The target is a PhoU domain-containing protein from unclassified Candidatus Omnitrophota.

Target sequence: MKDKLTTSLRQMSGTVVEMLQLIYQGLMENDAHYLNSALNKERIIDDLEKRVTTTIVGIAKTLDEKERKGFVLLEQTAQNFERMGDEMRSLIERIEIKIAEKLLFSDIGVEQYKEVFNKMHESVNLITKFIAEGNNEFLDAVLKNGEQIRALIERYRLEHLERLTKGICDPRAANMYFDMLDFTGNIARHCTNIARIHKGE

Starting binder sequence: MDLEPADVYRFLREAARAGVSLDAVAPDAGYLKSAILMAAFDDDEELVRALIRVYARYPGRERKARRLERLIRRLRFR

All structures and binding effects described here are predicted by computation, not measured in a laboratory.

## Round 1

Changing the binder's Leu75 to Phe is predicted to leave binding about the same. This loop residue still rests on target Val57 and now reaches Gly58, but binder Arg76 loses contact with target Lys61. The starting design remains the template, the best design so far, on which each round builds.

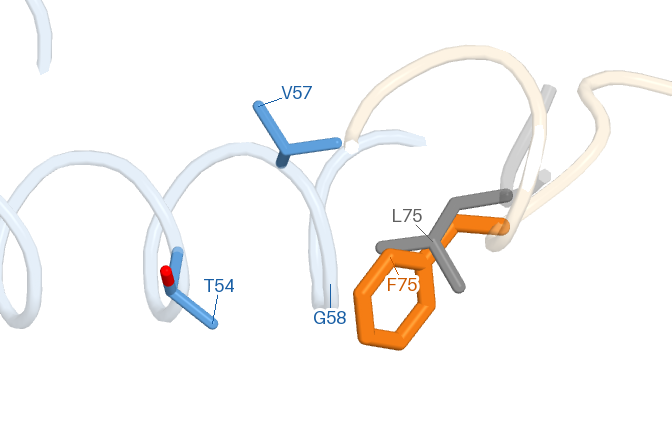
Leu75 to Phe near target Thr54, Val57 and Gly58, with the old side chain gray, the new one orange and target residues blue. Dashes in these pictures mark polar contacts in a single prediction; the discussion ignores those that don't recur across predictions.

## Round 2

With Asp2 to Tyr, Lys33 to Arg, Phe41 to Tyr and Arg61 to Met, the binder is expected to bind more loosely. No reliable pose emerges. In the template, Lys33 forms salt bridges with target Glu49 and Glu75, Arg61 pairs with Glu82 and Asp86, and Phe41 lies against Ile56, Ala60 and Arg68. Disturbing any of these could be responsible.

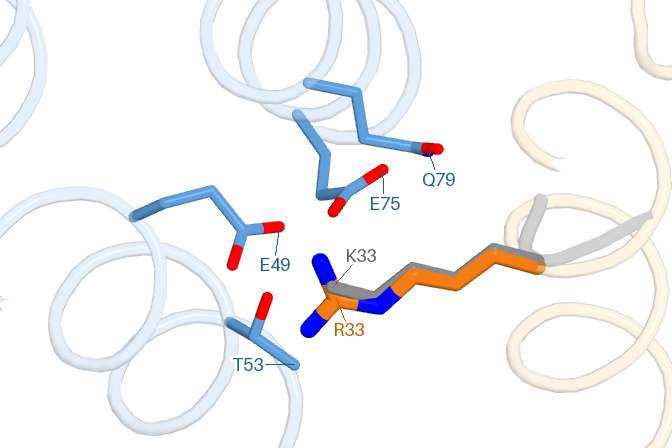
Lys33 to Arg, overlaid on the template's pose, with target Glu49, Thr53, Glu75 and Gln79.

## Round 3

Leu75 to His is predicted to outperform the template. Histidine keeps the contact with target Val57, while binder Phe77 settles onto Val57 and Ala60 and binder Asp42 loses its salt bridge to Arg68. The benefit may come from a rearranged binder tail. This variant becomes the template.

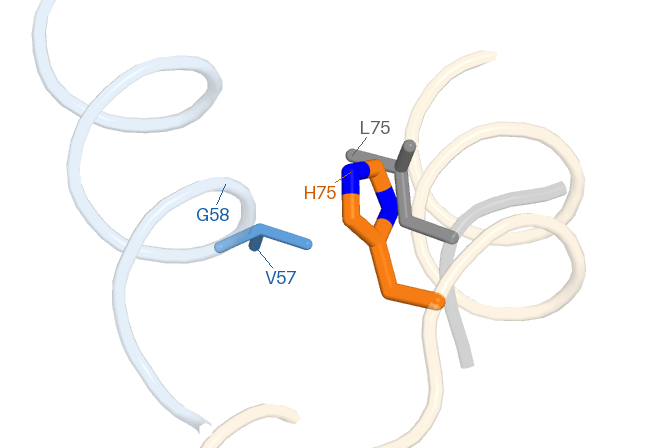
Leu75 to His beside target Val57 and Gly58.

## Round 4

Introducing Glu4 to Lys, Leu68 to Val, Leu71 to Phe and Phe77 to Met sharply lowers predicted binding. The model cannot place this variant with confidence. Leu71, in the binder's fourth helix, had fitted against target Thr53, Thr54 and Val57. A rigid ring may crowd that spot, though losing Phe77's packing could also matter.

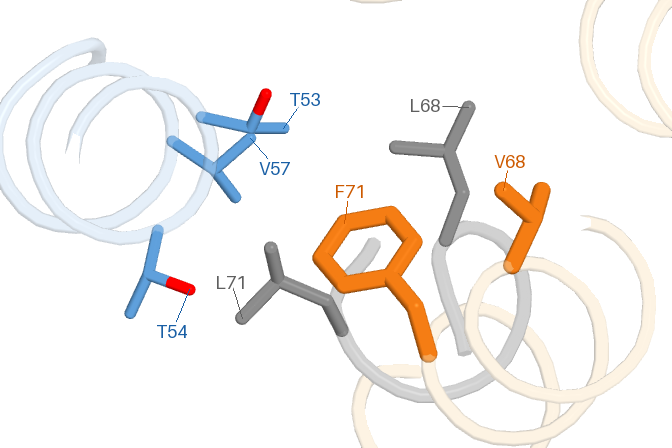
Leu71 to Phe and Leu68 to Val, overlaid on the template's pose, with target Thr53, Thr54 and Val57.

## Round 5

Once Ala29 to Glu, Arg61 to Asn and His75 to Leu are made, modelled binding is much looser. Glu29 gains a salt bridge to target Arg83, but the short, neutral Asn61 gives up the one to Glu82. Restoring Leu75 also reverses round 3, and binder Phe77 again leaves target Val57.

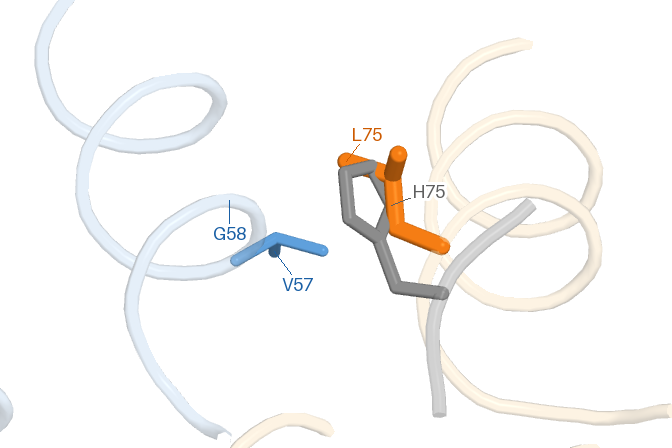
His75 to Leu beside target Val57 and Gly58.

## Round 6

The set Glu4 to Asp, Leu71 to Ala, His75 to Arg and Phe77 to Ile is computed to fall far below the template. Its pose is uncertain. Alanine probably covers too little of target Thr53, Thr54 and Val57, and the substitutions at 75 and 77 alter that same patch.

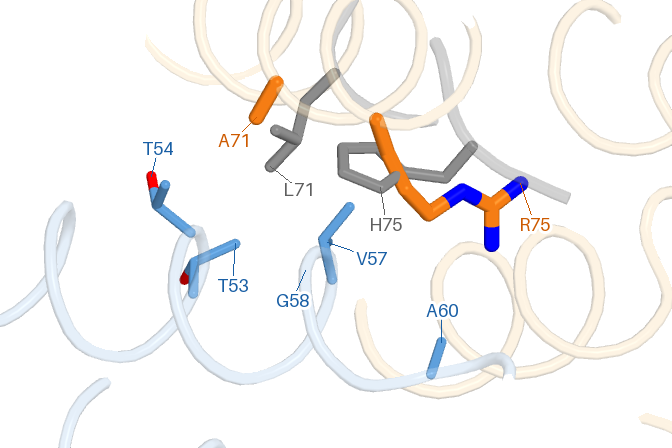
His75 to Arg and Leu71 to Ala with target Thr53, Thr54, Val57, Gly58 and Ala60.

## Round 7

Introducing Asp28 to Ile, Met38 to Gln, Arg61 to Glu and Phe77 to Ile is expected to weaken binding greatly. No dependable pose results. Isoleucine cannot reproduce Asp28's salt bridge to target Arg83, and Glu61 would put a negative charge beside target Glu82. Both are plausible causes, but neither is tested alone.

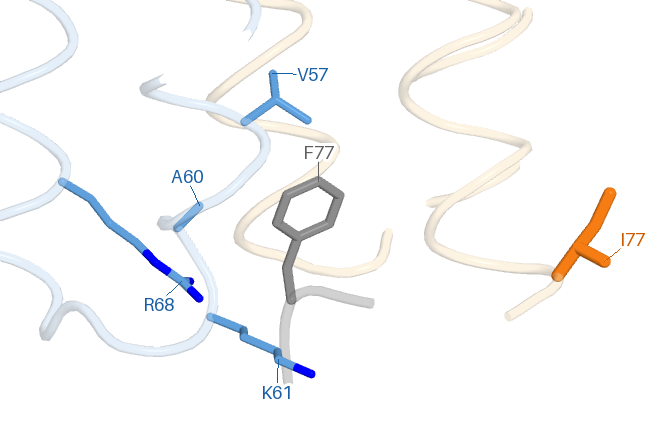
Phe77 to Ile, overlaid on the template's pose, with target Val57, Ala60, Lys61 and Arg68.

## Round 8

With Pro5 to Ala, Ala18 to Ser, Met38 to Tyr and Glu46 to Arg, the binder is predicted to bind more tightly. Tyr38, in the second helix, takes over methionine's contact with target Val72. Ala5 only grazes the target, and Ser18 and Arg46 make no lasting contact. Binder Phe41 regains target Ile56 and Asp42 regains Arg68, while Phe77 leaves Val57 and Ala60. The credit cannot be divided, and all four substitutions enter the template.

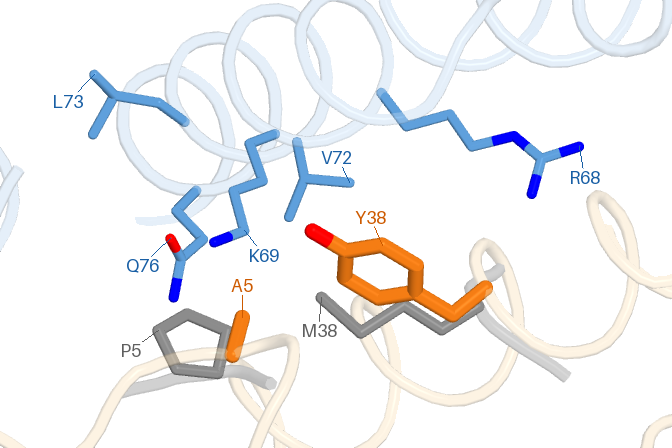
Pro5 to Ala and Met38 to Tyr with target Arg68, Lys69, Val72, Leu73 and Gln76.

## Round 9

Glu4 to Gln, Ala5 to Pro and Leu68 to Trp together are predicted to underperform the template by a wide margin. Gln4 loses glutamate's salt bridge to target Lys69. Pro5 and Trp68 add packing, but binder Gly30 and Lys33 lose their hydrogen bonds to target Gln79 and Thr53. The bulky tryptophan, also on Thr53, may displace the second helix.

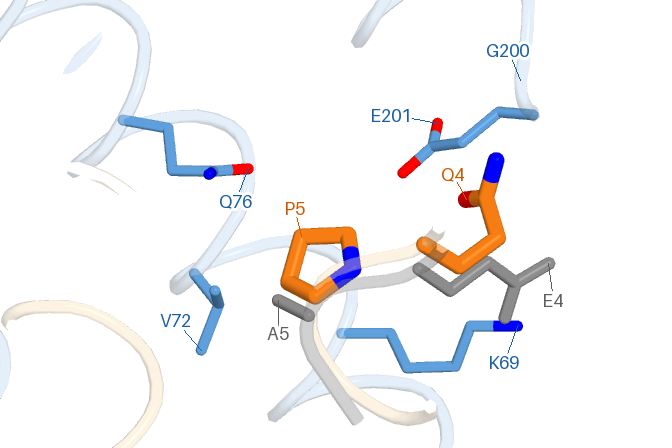
Glu4 to Gln and Ala5 to Pro with target Lys69, Val72, Gln76, Gly200 and Glu201.

## Round 10

Introducing Ala35 to Ser, Ala40 to Val and Arg67 to Glu raises predicted binding greatly. Arg67 had pressed a positive charge against target Lys50. Glutamate keeps the packing without that repulsion, a plausible benefit, although it sits near the target's acidic Asp46 and Glu49. Val40 brushes target Val57 and Ala60, Ser35 makes no steady contact, and binder Leu37 gains target Ile56. The whole set joins the template.

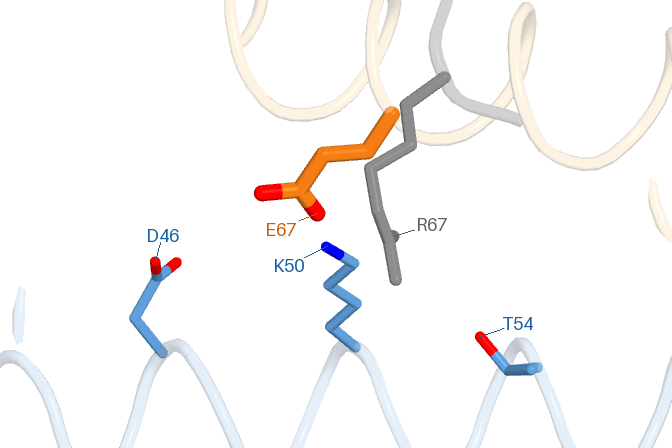
Arg67 to Glu with target Asp46, Lys50 and Thr54.

## Round 11

With Tyr31 to Glu alone, the binder is expected to bind far more loosely. Its pose becomes unreliable, although Tyr31 had no stable contact with the target. Contacts do not explain this, but the tyrosine may support the binder's own fold.

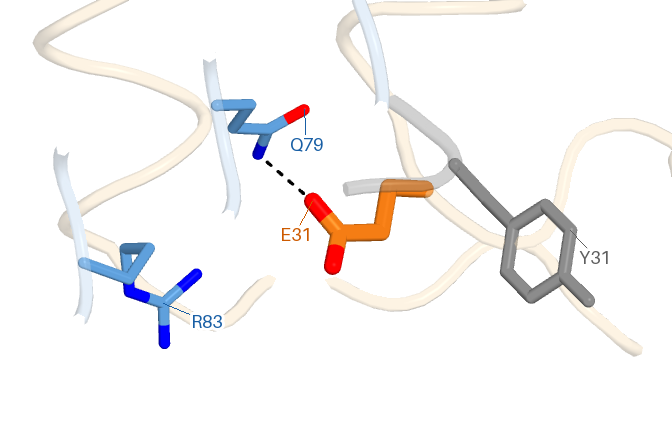
Tyr31 to Glu near target Gln79 and Arg83.

## Round 12

The set Tyr38 to Leu, Val40 to Ile, Pro59 to Asn and Leu71 to Met trails the template in predicted binding. Leu38 still meets target Val72, Ile40 remains marginal, and Asn59 stays clear of the target. Met71 keeps target Thr53 and Thr54 but loses Val57, suggesting that branched leucine fits this surface better.

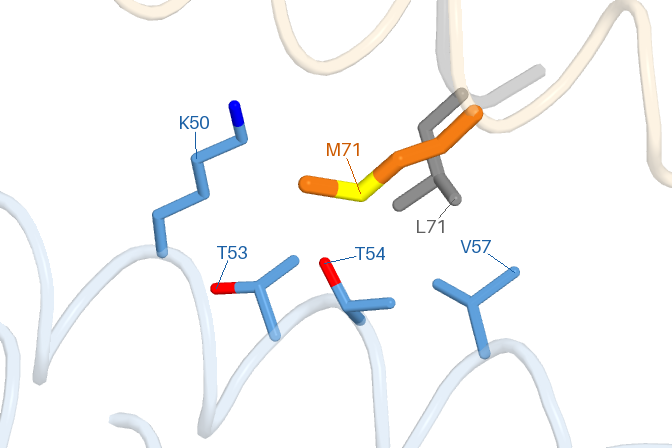
Leu71 to Met with target Lys50, Thr53, Thr54 and Val57.

## Round 13

Introducing Asp7 to Glu, Tyr31 to Glu and Arg78 to Gln sharply reduces computed binding. None of the original residues held a steady target contact, yet the model finds no convincing pose. Round 11 suggests that Glu31 is enough to account for this.

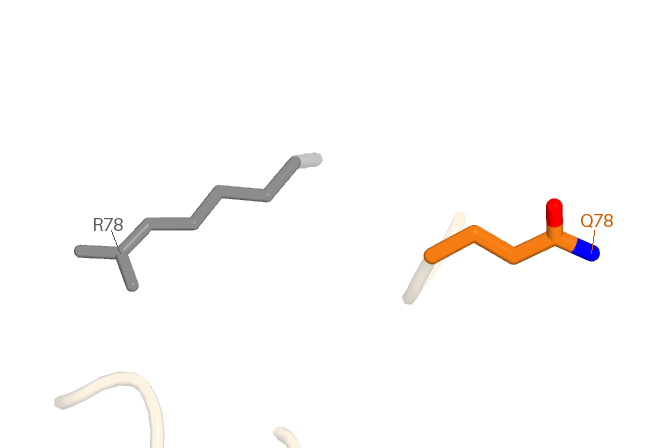
Arg78 to Gln, overlaid on the template's pose, with no target residue near enough to draw.

## Round 14

Once Asp2 to Arg is made, the binder is predicted to bind about as before. The salt bridge to target Arg196 disappears while the packing remains, so this charge pair at the binder's tip seems to contribute little. The template keeps Asp2.

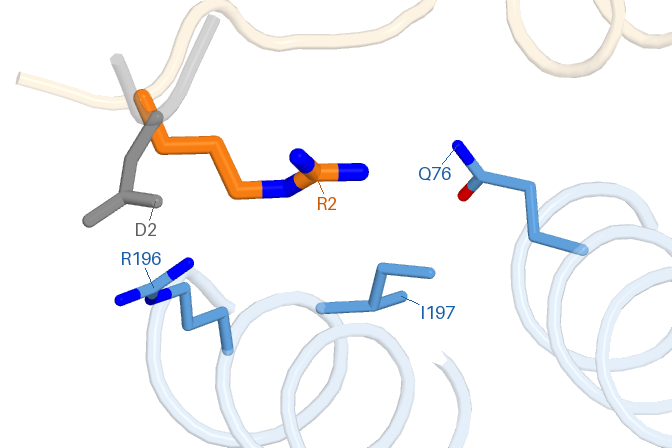
Asp2 to Arg with target Gln76, Arg196 and Ile197.

## Round 15

Ala5 to Ser, Val20 to Arg, Lys33 to His and Lys64 to Arg together are modelled to underperform the template. His33 hydrogen-bonds to target Glu75 but lacks lysine's salt bridges to Glu49 and Glu75. Arg64 keeps target Glu49 but loses Asp46 and Glu82. Ser5 and Arg20 have little or no contact, so poorer pairing with the target's acids is the likelier cause.

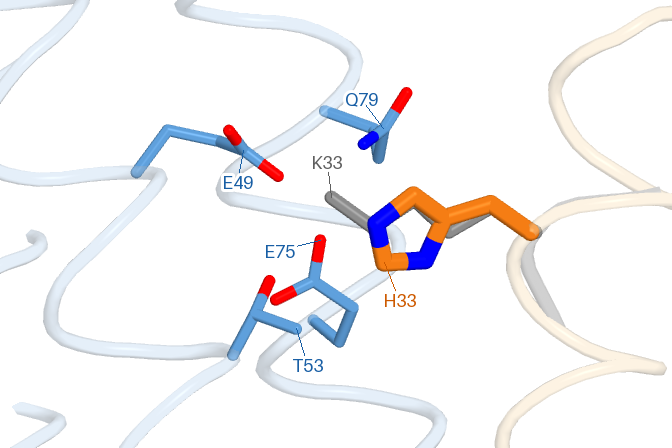
Lys33 to His with target Glu49, Thr53, Glu75 and Gln79.

## Round 16

Introducing Tyr38 to Phe is predicted to lower binding steeply. Only a hydroxyl is removed from the residue covering target Val72, yet no trustworthy pose remains. The contacts do not explain this, since methionine and leucine both reach Val72 in other variants without a hydroxyl.

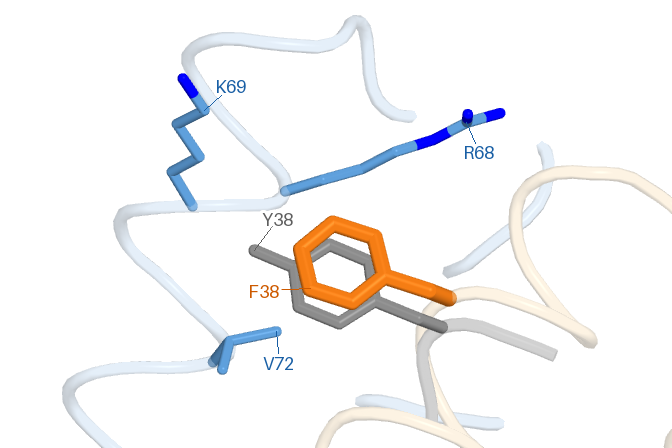
Tyr38 to Phe with target Arg68, Lys69 and Val72.

## Round 17

With Pro27 to Lys, the binder is expected to bind much more loosely. The pose is again uncertain. Pro27 made no persistent target contact, but its rigid ring may shape the loop leading into the second helix.

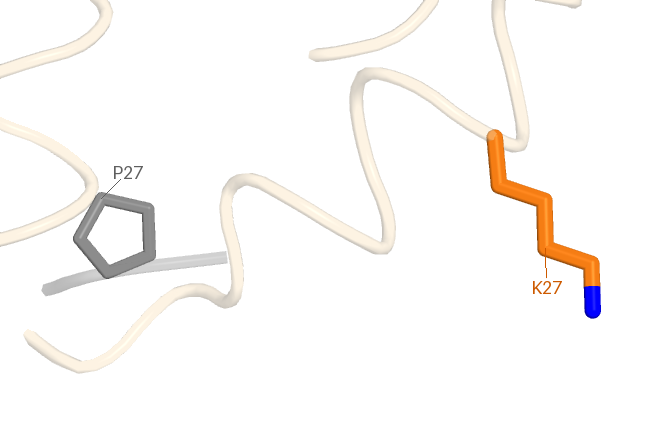
Pro27 to Lys, overlaid on the template's pose, with no target residue near enough to draw.

## What the predictions favor

The best design is the round 10 template, which carries the substitutions from rounds 3, 8 and 10. It is predicted to bind far better than the start, with a confidently modelled interface.

Final binder sequence: MDLEAADVYRFLREAARSGVSLDAVAPDAGYLKSSILYAVFDDDERLVRALIRVYARYPGRERKARELERLIRRHRFR

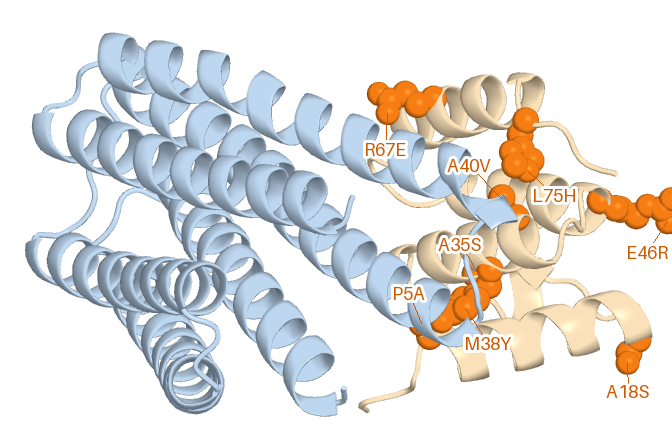
The final complex, with the target pale blue, the binder pale orange and side chains that differ from the start as orange spheres.

The predictions favor a binder whose second and fourth helices cover the target's nonpolar patch. Binder Leu37 and Phe41 meet target Ile56, with Phe41 extending to Ala60, Leu63 and Val72. Tyr38 also covers target Val72, while Leu71 and His75 cover Val57. Alone, histidine fares better than leucine at 75, and tyrosine far better than phenylalanine at 38. Every variant replacing Leu71 fares worse, though each carries other substitutions.

The target's acids call for long, positive side chains: binder Lys33 for Glu49 and Glu75, Arg61 for Glu82 and Asp86, and Arg63 and Lys64 for Asp46. Acidic binder residues appear to suit the basic spots, with Asp42 at target Arg68 and Glu67 beside Lys50, whereas the charge at binder position 2 matters little.

The predictions argue against removing the positive charges at binder positions 33 and 61, and tentatively against great bulk at 68. They also favor keeping binder Pro27 and Tyr31, which appear to matter even without a steady hold on the target.